# Side-chain swaps in a nanobody against a DUF4783 domain protein

The starting design was a 117-residue nanobody (VHH) that lay across a strand, a helix and the neighboring loops of its target, a DUF4783 domain-containing protein from an Acidobacteriota bacterium. All structures and binding effects described here were computed, not measured.

Target sequence, possibly one domain of the protein: MKLWTRVAFVMMLSVPLVASAQFRDLDAAMSNLERGFGSGDVDAIVAGISADDQVQLQFPSLTDKSGFFGRDQAAYFFDGLFNKVKPAGFERVKVQKVSSEGQYHITAKWTISTGDVTLHIVLRQKDGKWSVASVRSAD

Starting nanobody: QVQLQESGGGLVQAGGSLRLSCAASGSIVSTYLMGWYRQAPGKQRELVAVILDDETRYADSVKGRFTISRDNAKNTVYLQMDSLRPEDTAVYYCNANNIRRKGLDYWGQGTQVTVSS

Predicted structure:
């Protein structure tokens, strides 16, 4: 008789997995940004990019290759950029939730070989996971 | 609308060479992010090489063996594949990404490359 197994199975699905995954996914996304931009860890940034969507990358003072990239193309974009600018630090300045769009907007100070650059990063939620939708450097 | 047609695939012995071509239906090769991808049976599609302007990038597994190039007058991108290995066996796809607009990727139909031991 398997009635008890079915009840336990339902309780496992309905409570702990959804709440834990949501918060851990956002914390993981923030940690990946800090490691990625702070030390030039391209794999950390790419881990935050959806395989099924494009990321918008705009660094007008640092490269003329701004645009929309798939995850694998973004990896090669950041390989080139980080070799040029030599990332050395990342510090969150402001984190703003935009609930109507399922987004977090992050303003950060990015330390590179030529000084400090302001980054504006948008995280977007899709199917319970947070991913990087765009990164823009301030002019 | 962009159409991409790959050619040059085939059967080759390990250590051999092949040159793939990707002909584009429009004057896009000089301005789009052009690339080669491959997909082996049971595996996910992976990036092999990209070219934008005169800057190129390669997957580590092919670096030093493969060369991406373009001919803007012929609207064609090439992949020269040297020192081929059995693990290079895959369908090779050409991709064109208009990076200025989201979602404007174009894919070819693919060309089979088979490397025998």
């Amino acid at each position: 008789m398997k009635l008890w197994t079915r009840v336990a199975f339902v309780m496992m699905l309905s409570v702990p997995l959804v709440a834990s995954a949501q918060f851990r996914d956002l914390d993981a996304a923030m940690s990946n940004l800090e490691r990625g931009f702070g030390s030039g860890d391209v794999d950390a940034i790419v881990a935050g990019i959806s395989a099924d969507d494009q990321v918008q990358l705009q660094f007008p003072s640092l490269t003329d290759k701004s645009g929309f990239f798939g995850r694998d193309q973004a990896a090669y974009f950041f390989d080139g950029l980080f070799n040029k600018v030599k990332p050395a630090g990342f510090e969150r300045v402001k984190v703003q939730k935009v609930s109507s769009e399922g987004q977090y907007h992050i303003t950060a100070k990015w330390t590179i070989s030529t000084g400090d650059v302001t980054l504006h990063i948008v995280l977007r939620q899709k199917d319970g996971k947070w991913s990087v939708a765009s990164v823009r450097s301030a002019d | 609308q962009v159409q991409l047609q790959e050619s040059g695939g085939g059967l080759v012995q390990a250590g051999g060479s092949l040159r793939l071509s990707c002909a584009a239906s429009g004057s896009i090769v000089s301005t789009y992010l052009m690339g080669w991808y491959r997909q082996a049976p049971g595996k996910q599609r992976e990036l092999v090489a990209v070219i934008l302007d005169d800057e190129t990038r390669y997957a580590d597994s092919v670096k030093g063996r493969f060369t991406i190039s373009r001919d803007n007058a012929k609207n064609t991108v090439y992949l020269q594949m040297d020192s081929l290995r059995p693990e290079d066996t895959a369908v090779y796809y050409c991709n064109a990404n208009n990076i200025r607009r989201k979602g404007l990727d174009y894919w070819g139909q693919g060309t089979q490359v088979t490397v025998s031991s």

Residues are numbered sequentially along each chain, not by an antibody scheme.

The binder's CDR3 ran along the target strand, where Asn97 and Ile99 hydrogen-bonded to the backbone of target Phe68. In the same loop, Lys102 formed a salt bridge with target Asp53, while Gly103 and Asp105 hydrogen-bonded to target Gln54. On the helix, binder Leu33 and Tyr37 met target Gln73, binder Leu47 met target Asp72, and binder Arg57 met target Tyr76. In CDR2, Leu52 and the binder's own Asp53 flanked the target loop residue Lys65.

Each variant was built on the current lead, meaning the best design up to that point, and compared with it.

## 1. Arg57→Asn + Lys102→Ile

Swapping in Arg57→Asn + Lys102→Ile gave a far weaker predicted binder than the starting design. Binder Arg57 had rested on target Tyr76, and binder Lys102 had paired with target Asp53 while lying against target Phe68. The swaps shortened the first side chain and removed both positive charges. No reliable pose emerged, and the effects of the two could not be separated.

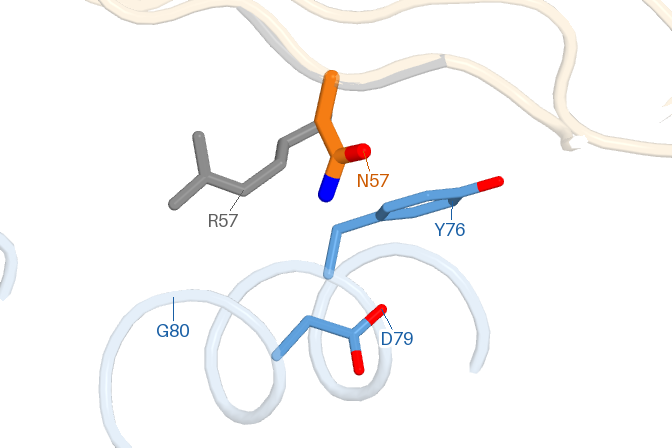
Arg57→Asn laid onto the earlier pose near target Tyr76, Asp79 and Gly80, with the old side chain gray, the new one orange and target residues blue. The close-ups each come from a single predicted structure, whose polar contacts are dashed; the text goes by what most predictions agree on, which may be fewer bonds.

## 2. Lys102→Ser

In simulations of the complex, the Lys102→Ser variant was predicted to bind far less favorably than the starting design. It too lacked a dependable pose. Lysine had offered a charged tip to target Asp53 and a hydrocarbon stem to target Phe68, and the short, neutral serine could supply neither. Those contacts apparently outweighed any repulsion between the lysine and nearby target Arg124.

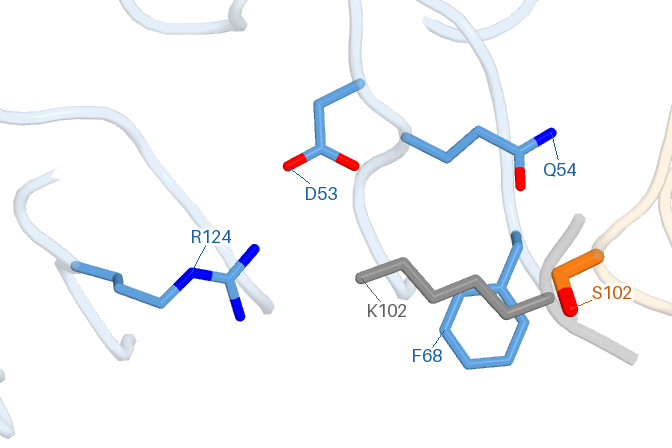
Lys102→Ser beside target Asp53, Gln54, Phe68 and Arg124.

## 3. Leu52→Phe + Asp53→Ala

Predicted affinity after Leu52→Phe + Asp53→Ala stood below that of the starting design. Binder Phe52 lay against target Lys65, as the leucine had. Binder Ala53, however, only grazed that lysine, where the aspartate had formed a salt bridge. The lost charge pair was a plausible cause, although the aromatic ring may also have contributed.

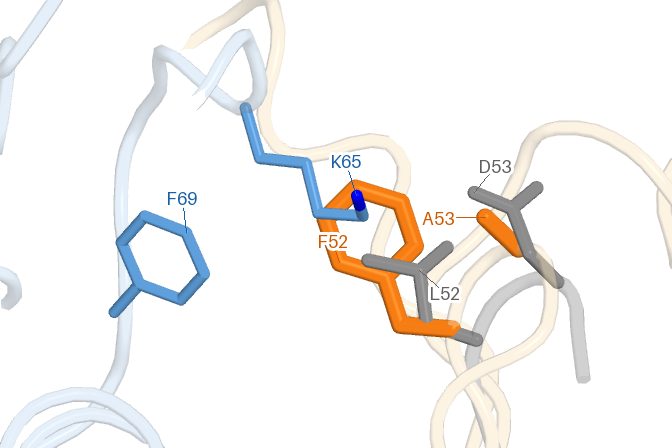
Leu52→Phe + Asp53→Ala near target Lys65 and Phe69.

## 4. Leu52→Asn

With Leu52→Asn, the modelled complex seemed more loosely bound than the starting one. Binder Asn52 still touched target Lys65, and binder Lys102 even gained packing against target Gln54, so the contacts alone did not explain the decline. A polar amide may have been a poorer partner than leucine for the hydrocarbon stem of Lys65.

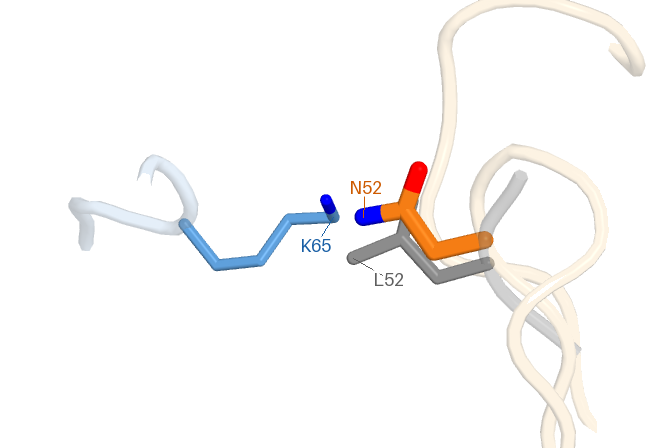
Leu52→Asn next to target Lys65.

## 5. Glu55→Asp + Asp105→Gln

Swapping in Glu55→Asp + Asp105→Gln produced a stronger predicted binder, which became the current lead. In CDR2, Glu55 had hardly reached target Lys65, whereas the shorter Asp55 formed a salt bridge with it. In CDR3, Gln105 gave up the hydrogen bond that the aspartate had made to target Gln54. A better-placed carboxylate could account for the gain, but neither swap was tested alone.

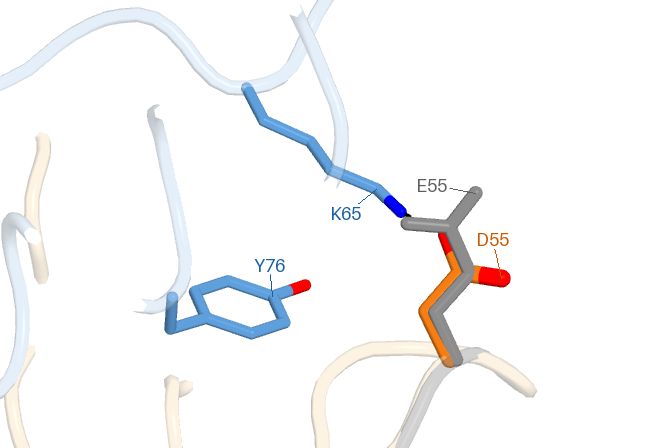
Glu55→Asp near target Lys65 and Tyr76, with the old binder laid onto the new pose.

## 6. Leu33→Asp + Ile99→Leu

The Leu33→Asp + Ile99→Leu variant was computed to bind far less favorably than the current lead. In the lead, binder Leu33 nestled among target Phe69, Gln73 and Tyr76, and binder Ile99 lay against target Lys65 and Phe69. The variant could not be placed with confidence. Burying a carboxylate beside aromatic rings was probably costly, though moving the branch point at position 99 might also have disturbed the packing.

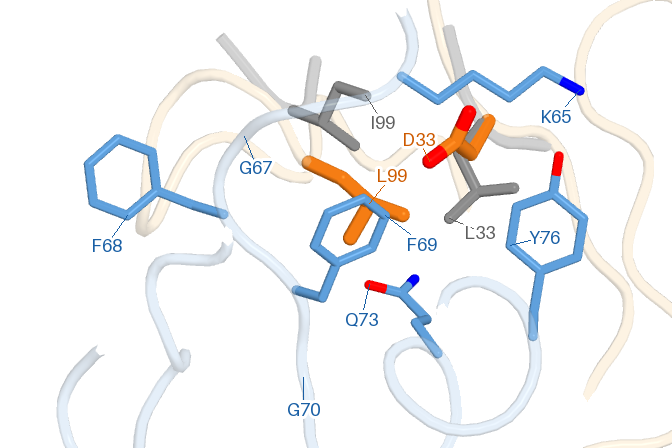
Leu33→Asp + Ile99→Leu laid onto the earlier pose, near target Lys65, Phe68, Phe69, Gln73 and Tyr76.

## 7. Asp53→Glu + Asn97→Gln

After Asp53→Glu + Asn97→Gln, computed affinity fell far below that of the current lead. Each swap lengthened a side chain by one methylene, and the resulting pose was uncertain. Binder Asp53 had only marginal contact with target Lys65 in the lead, whereas binder Asn97 bridged the backbone of target Phe68 and target Gln73. Displacing that amide seemed the likelier problem, although this was not isolated.

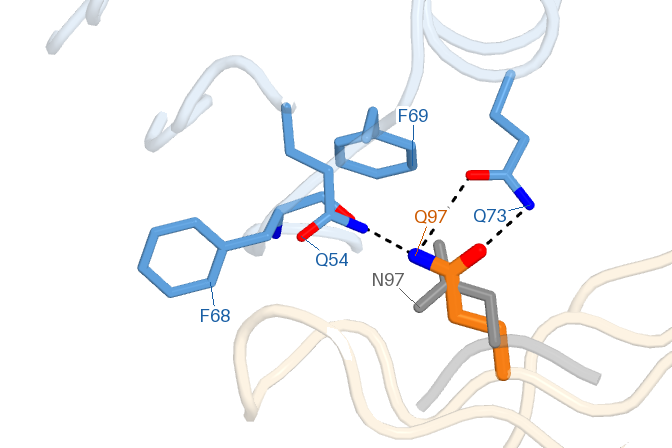
Asn97→Gln among target Gln54, Phe68, Phe69 and Gln73.

## 8. Ile99→Val

With Ile99→Val, the complex was predicted to be more loosely bound than that of the current lead. Binder Val99 kept the backbone hydrogen bond to target Phe68 and the packing on target Phe69, but it touched target Gly67 instead of Lys65. Isoleucine's extra carbon probably filled this space more completely.

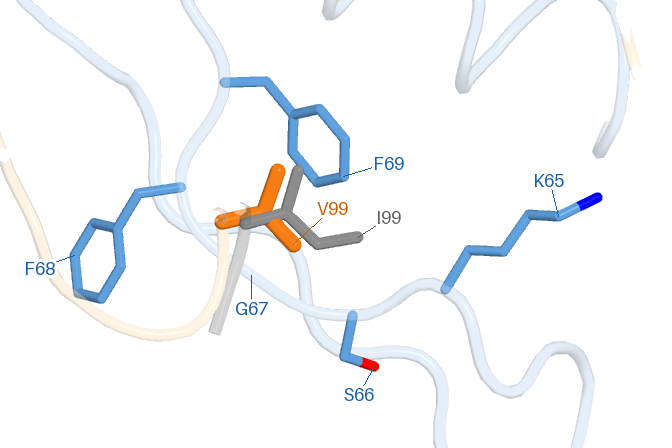
Ile99→Val along target Lys65, Ser66, Gly67, Phe68 and Phe69.

## 9. Leu33→Asp + Asn97→Met

Introducing Leu33→Asp + Asn97→Met left a far weaker predicted binder than the current lead. No trustworthy pose was obtained. Methionine lacked the amide with which binder Asn97 had linked target Phe68 and Gln73, and aspartate again replaced the leucine facing target Phe69 and Tyr76. The recurrence of Leu33→Asp in two large declines cast suspicion on it without proving it responsible.

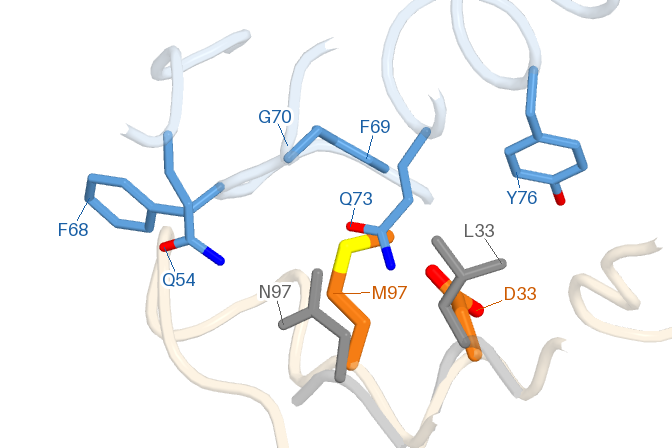
Leu33→Asp + Asn97→Met laid onto the earlier pose, near target Gln54, Phe68, Phe69, Gln73 and Tyr76.

## 10. Leu52→Arg + Lys102→Tyr

In simulations, the Leu52→Arg + Lys102→Tyr variant was predicted to bind much less favorably than the current lead. Its placement on the target was unresolved. Binder Leu52 had sat against target Lys65 and Tyr76, where an arginine would bring like charges together. Tyrosine at binder position 102 might still have covered target Phe68, but could not form a salt bridge with target Asp53. Either swap could have been responsible.

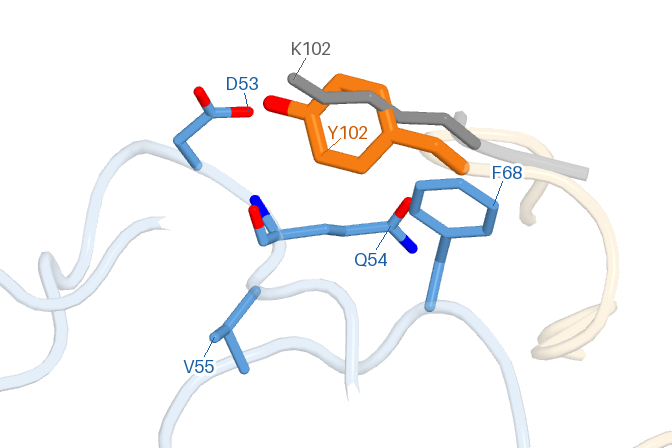
Lys102→Tyr laid onto the earlier pose beside target Asp53, Gln54, Val55 and Phe68.

## 11. Asn97→Trp

Predicted affinity after Asn97→Trp was about level with that of the current lead. Binder Trp97 retained a hydrogen bond to the backbone of target Phe68 and traded the one to target Gln73 for packing across target Gln54, Phe69, Gly70 and Gln73. Binder Leu52 and Asp55 gained contacts with target Tyr76, but binder Leu33 lost target Phe69 and binder Lys102 lost its salt bridge. Gains and losses apparently cancelled, so size alone was no obstacle at position 97. The swap was not carried forward.

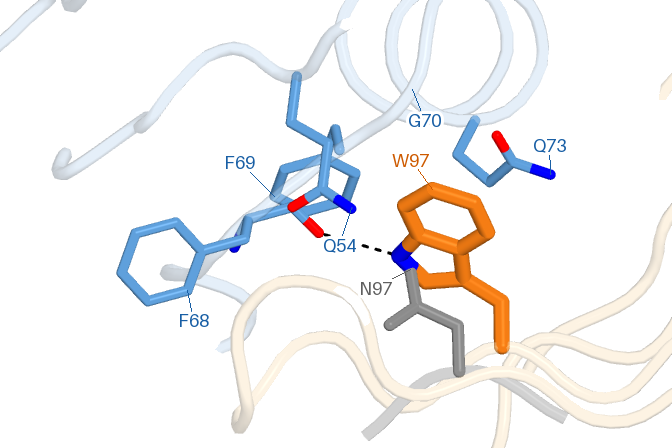
Asn97→Trp among target Gln54, Phe68, Phe69, Gly70 and Gln73.

## 12. Arg57→Tyr

With Arg57→Tyr, the modelled complex seemed more tightly bound, and this variant became the current lead. Binder Arg57 had packed only against target Tyr76, whereas the tyrosine spread across Ala75, Tyr76 and Asp79 of the target helix. Framework Leu47 of the binder also gained a backbone hydrogen bond to target Asp72. A broad, rigid ring probably covered the helix face better than a flexible charged chain.

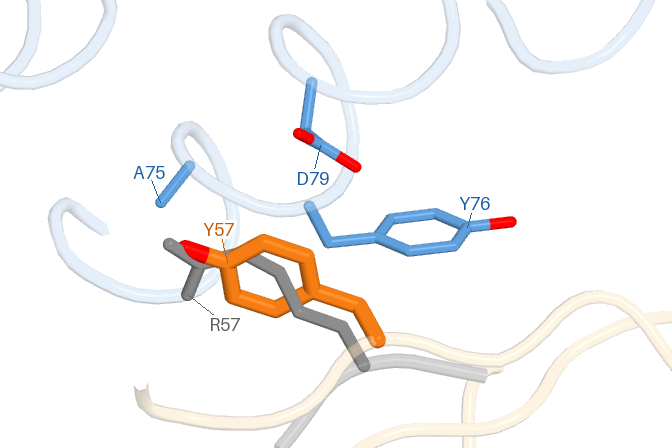
Arg57→Tyr beside target Ala75, Tyr76 and Asp79.

## 13. Asp55→Val + Asn97→Ser

Swapping in Asp55→Val + Asn97→Ser yielded a weaker predicted binder than the current lead. Binder Asp55 had lain against target Lys65, while the valine merely brushed target Tyr76. Binder Ser97, apparently too short, made neither of the asparagine's hydrogen bonds to target Phe68 and Gln73. Hydrogen bonds from binder Leu47 to target Asp72 and from binder Asn95 to target Gln73 also disappeared. Both swapped sites lost contacts, so neither could be singled out.

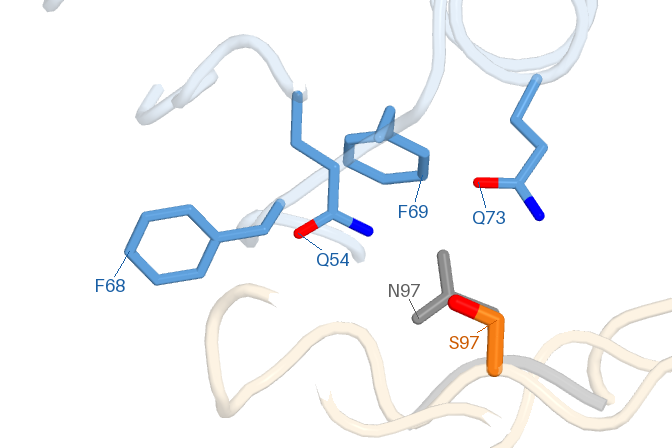
Asn97→Ser near target Gln54, Phe68, Phe69 and Gln73.

## 14. Val29→Gly + Arg100→Gln

The Val29→Gly + Arg100→Gln variant was predicted to bind more favorably than the current lead and replaced it. The swapped residues offered no direct explanation: binder position 29, in CDR1, made no lasting target contact before or after, and position 100, in CDR3, only skimmed target Phe68 in both designs. Elsewhere, binder Leu52 and Asp55 gained packing on target Tyr76, and binder Asn97 added a hydrogen bond to target Gln54. Binder Leu47 lost its hydrogen bond to target Asp72, and binder Ile99 lost touch with target Lys65. The loops may have settled differently, an indirect effect attributable to either swap or both.

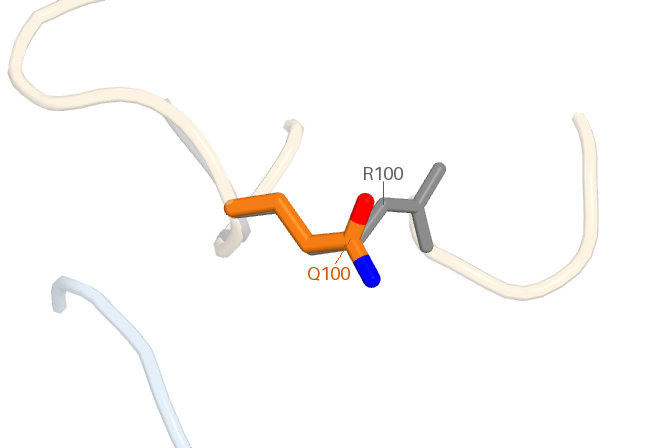
Arg100→Gln, with no target residue close enough to be drawn.

## 15. Leu52→Tyr + Asp55→Asn

Computed affinity after Leu52→Tyr + Asp55→Asn stood below that of the current lead. Binder Tyr52 preserved the leucine's contacts with target Lys65 and Tyr76. Binder Asp55 had packed on both residues and hydrogen-bonded to Tyr76, but the asparagine was only loosely in touch with either. The missing negative charge may have mattered, or the larger ring may have crowded its neighbor.

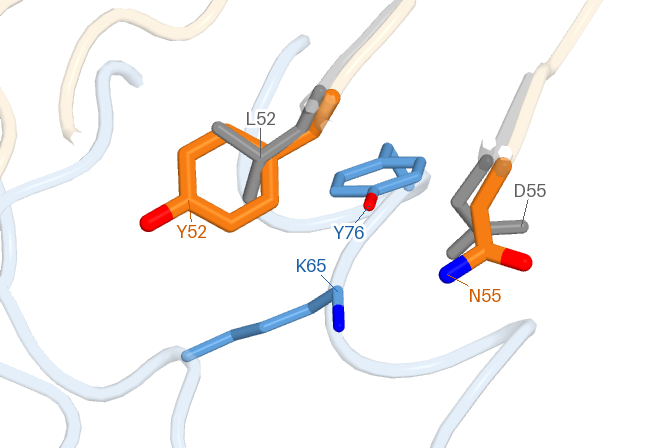
Leu52→Tyr + Asp55→Asn beside target Lys65 and Tyr76.

## 16. Asp55→Lys

With Asp55→Lys, the predicted complex seemed looser than that of the current lead. Binder Lys55 lost the aspartate's contact with target Lys65 and its hydrogen bond to target Tyr76, which it scarcely reached. Binder Asp53 regained a salt bridge with target Lys65, evidently without compensating. This single swap supported the inference that a short acidic side chain suited position 55.

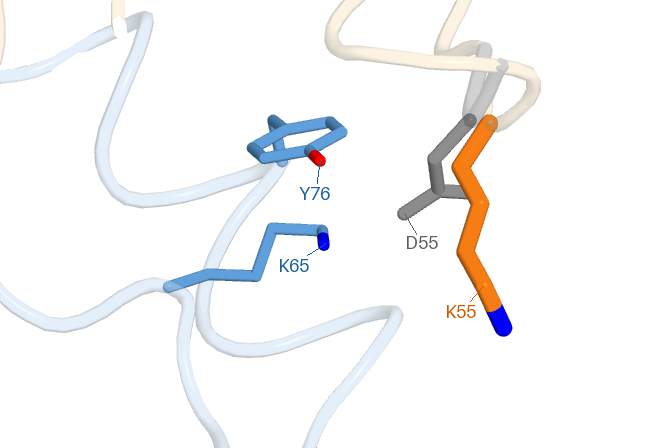
Asp55→Lys near target Lys65 and Tyr76.

## The final design and what the target favored

Variant 14 was the best overall, carrying Val29→Gly, Glu55→Asp, Arg57→Tyr, Arg100→Gln and Asp105→Gln. It was predicted to bind far better than the starting design, and its interface was modelled with confidence.

Final nanobody: QVQLQESGGGLVQAGGSLRLSCAASGSIGSTYLMGWYRQAPGKQRELVAVILDDDTYYADSVKGRFTISRDNAKNTVYLQMDSLRPEDTAVYYCNANNIQRKGLQYWGQGTQVTVSS

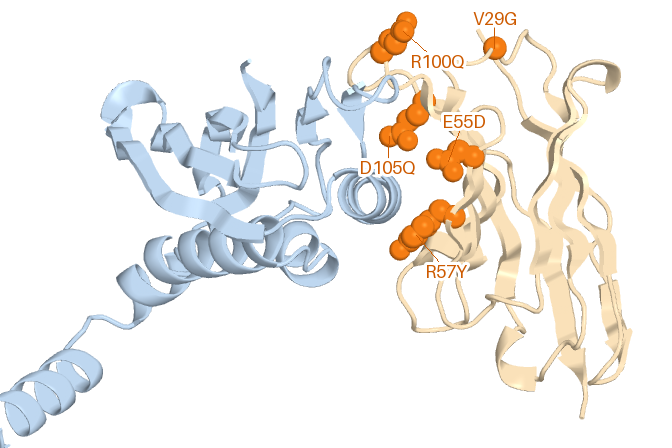
The whole final complex, with the target pale blue, the binder pale orange and side chains that differ from the start shown as orange spheres.

Along the target strand, the predictions favored nonpolar packing around Phe69 from binder Leu33 and Ile99, together with hydrogen bonds to the Phe68 backbone. Binder Asn97 tied that backbone to target Gln54 and Gln73, and only tryptophan, which also donated a hydrogen bond to the backbone, matched it. Binder position 102 favored lysine, reaching across target Phe68 to Asp53, although its salt bridge could be traded for other contacts.

Around target Lys65 and the helix, the predictions favored leucine at binder position 52, aspartate at 55 and tyrosine at 57, all converging on target Tyr76. Framework Tyr37 and Leu47, which were never varied, completed the helix contacts.

The predictions argued most directly against serine at binder position 102, valine at 99, asparagine at 52 and lysine at 55. Paired swaps also suggested avoiding a negative charge at 33, bulky or positive side chains at 52, and glutamine, methionine or serine at 97.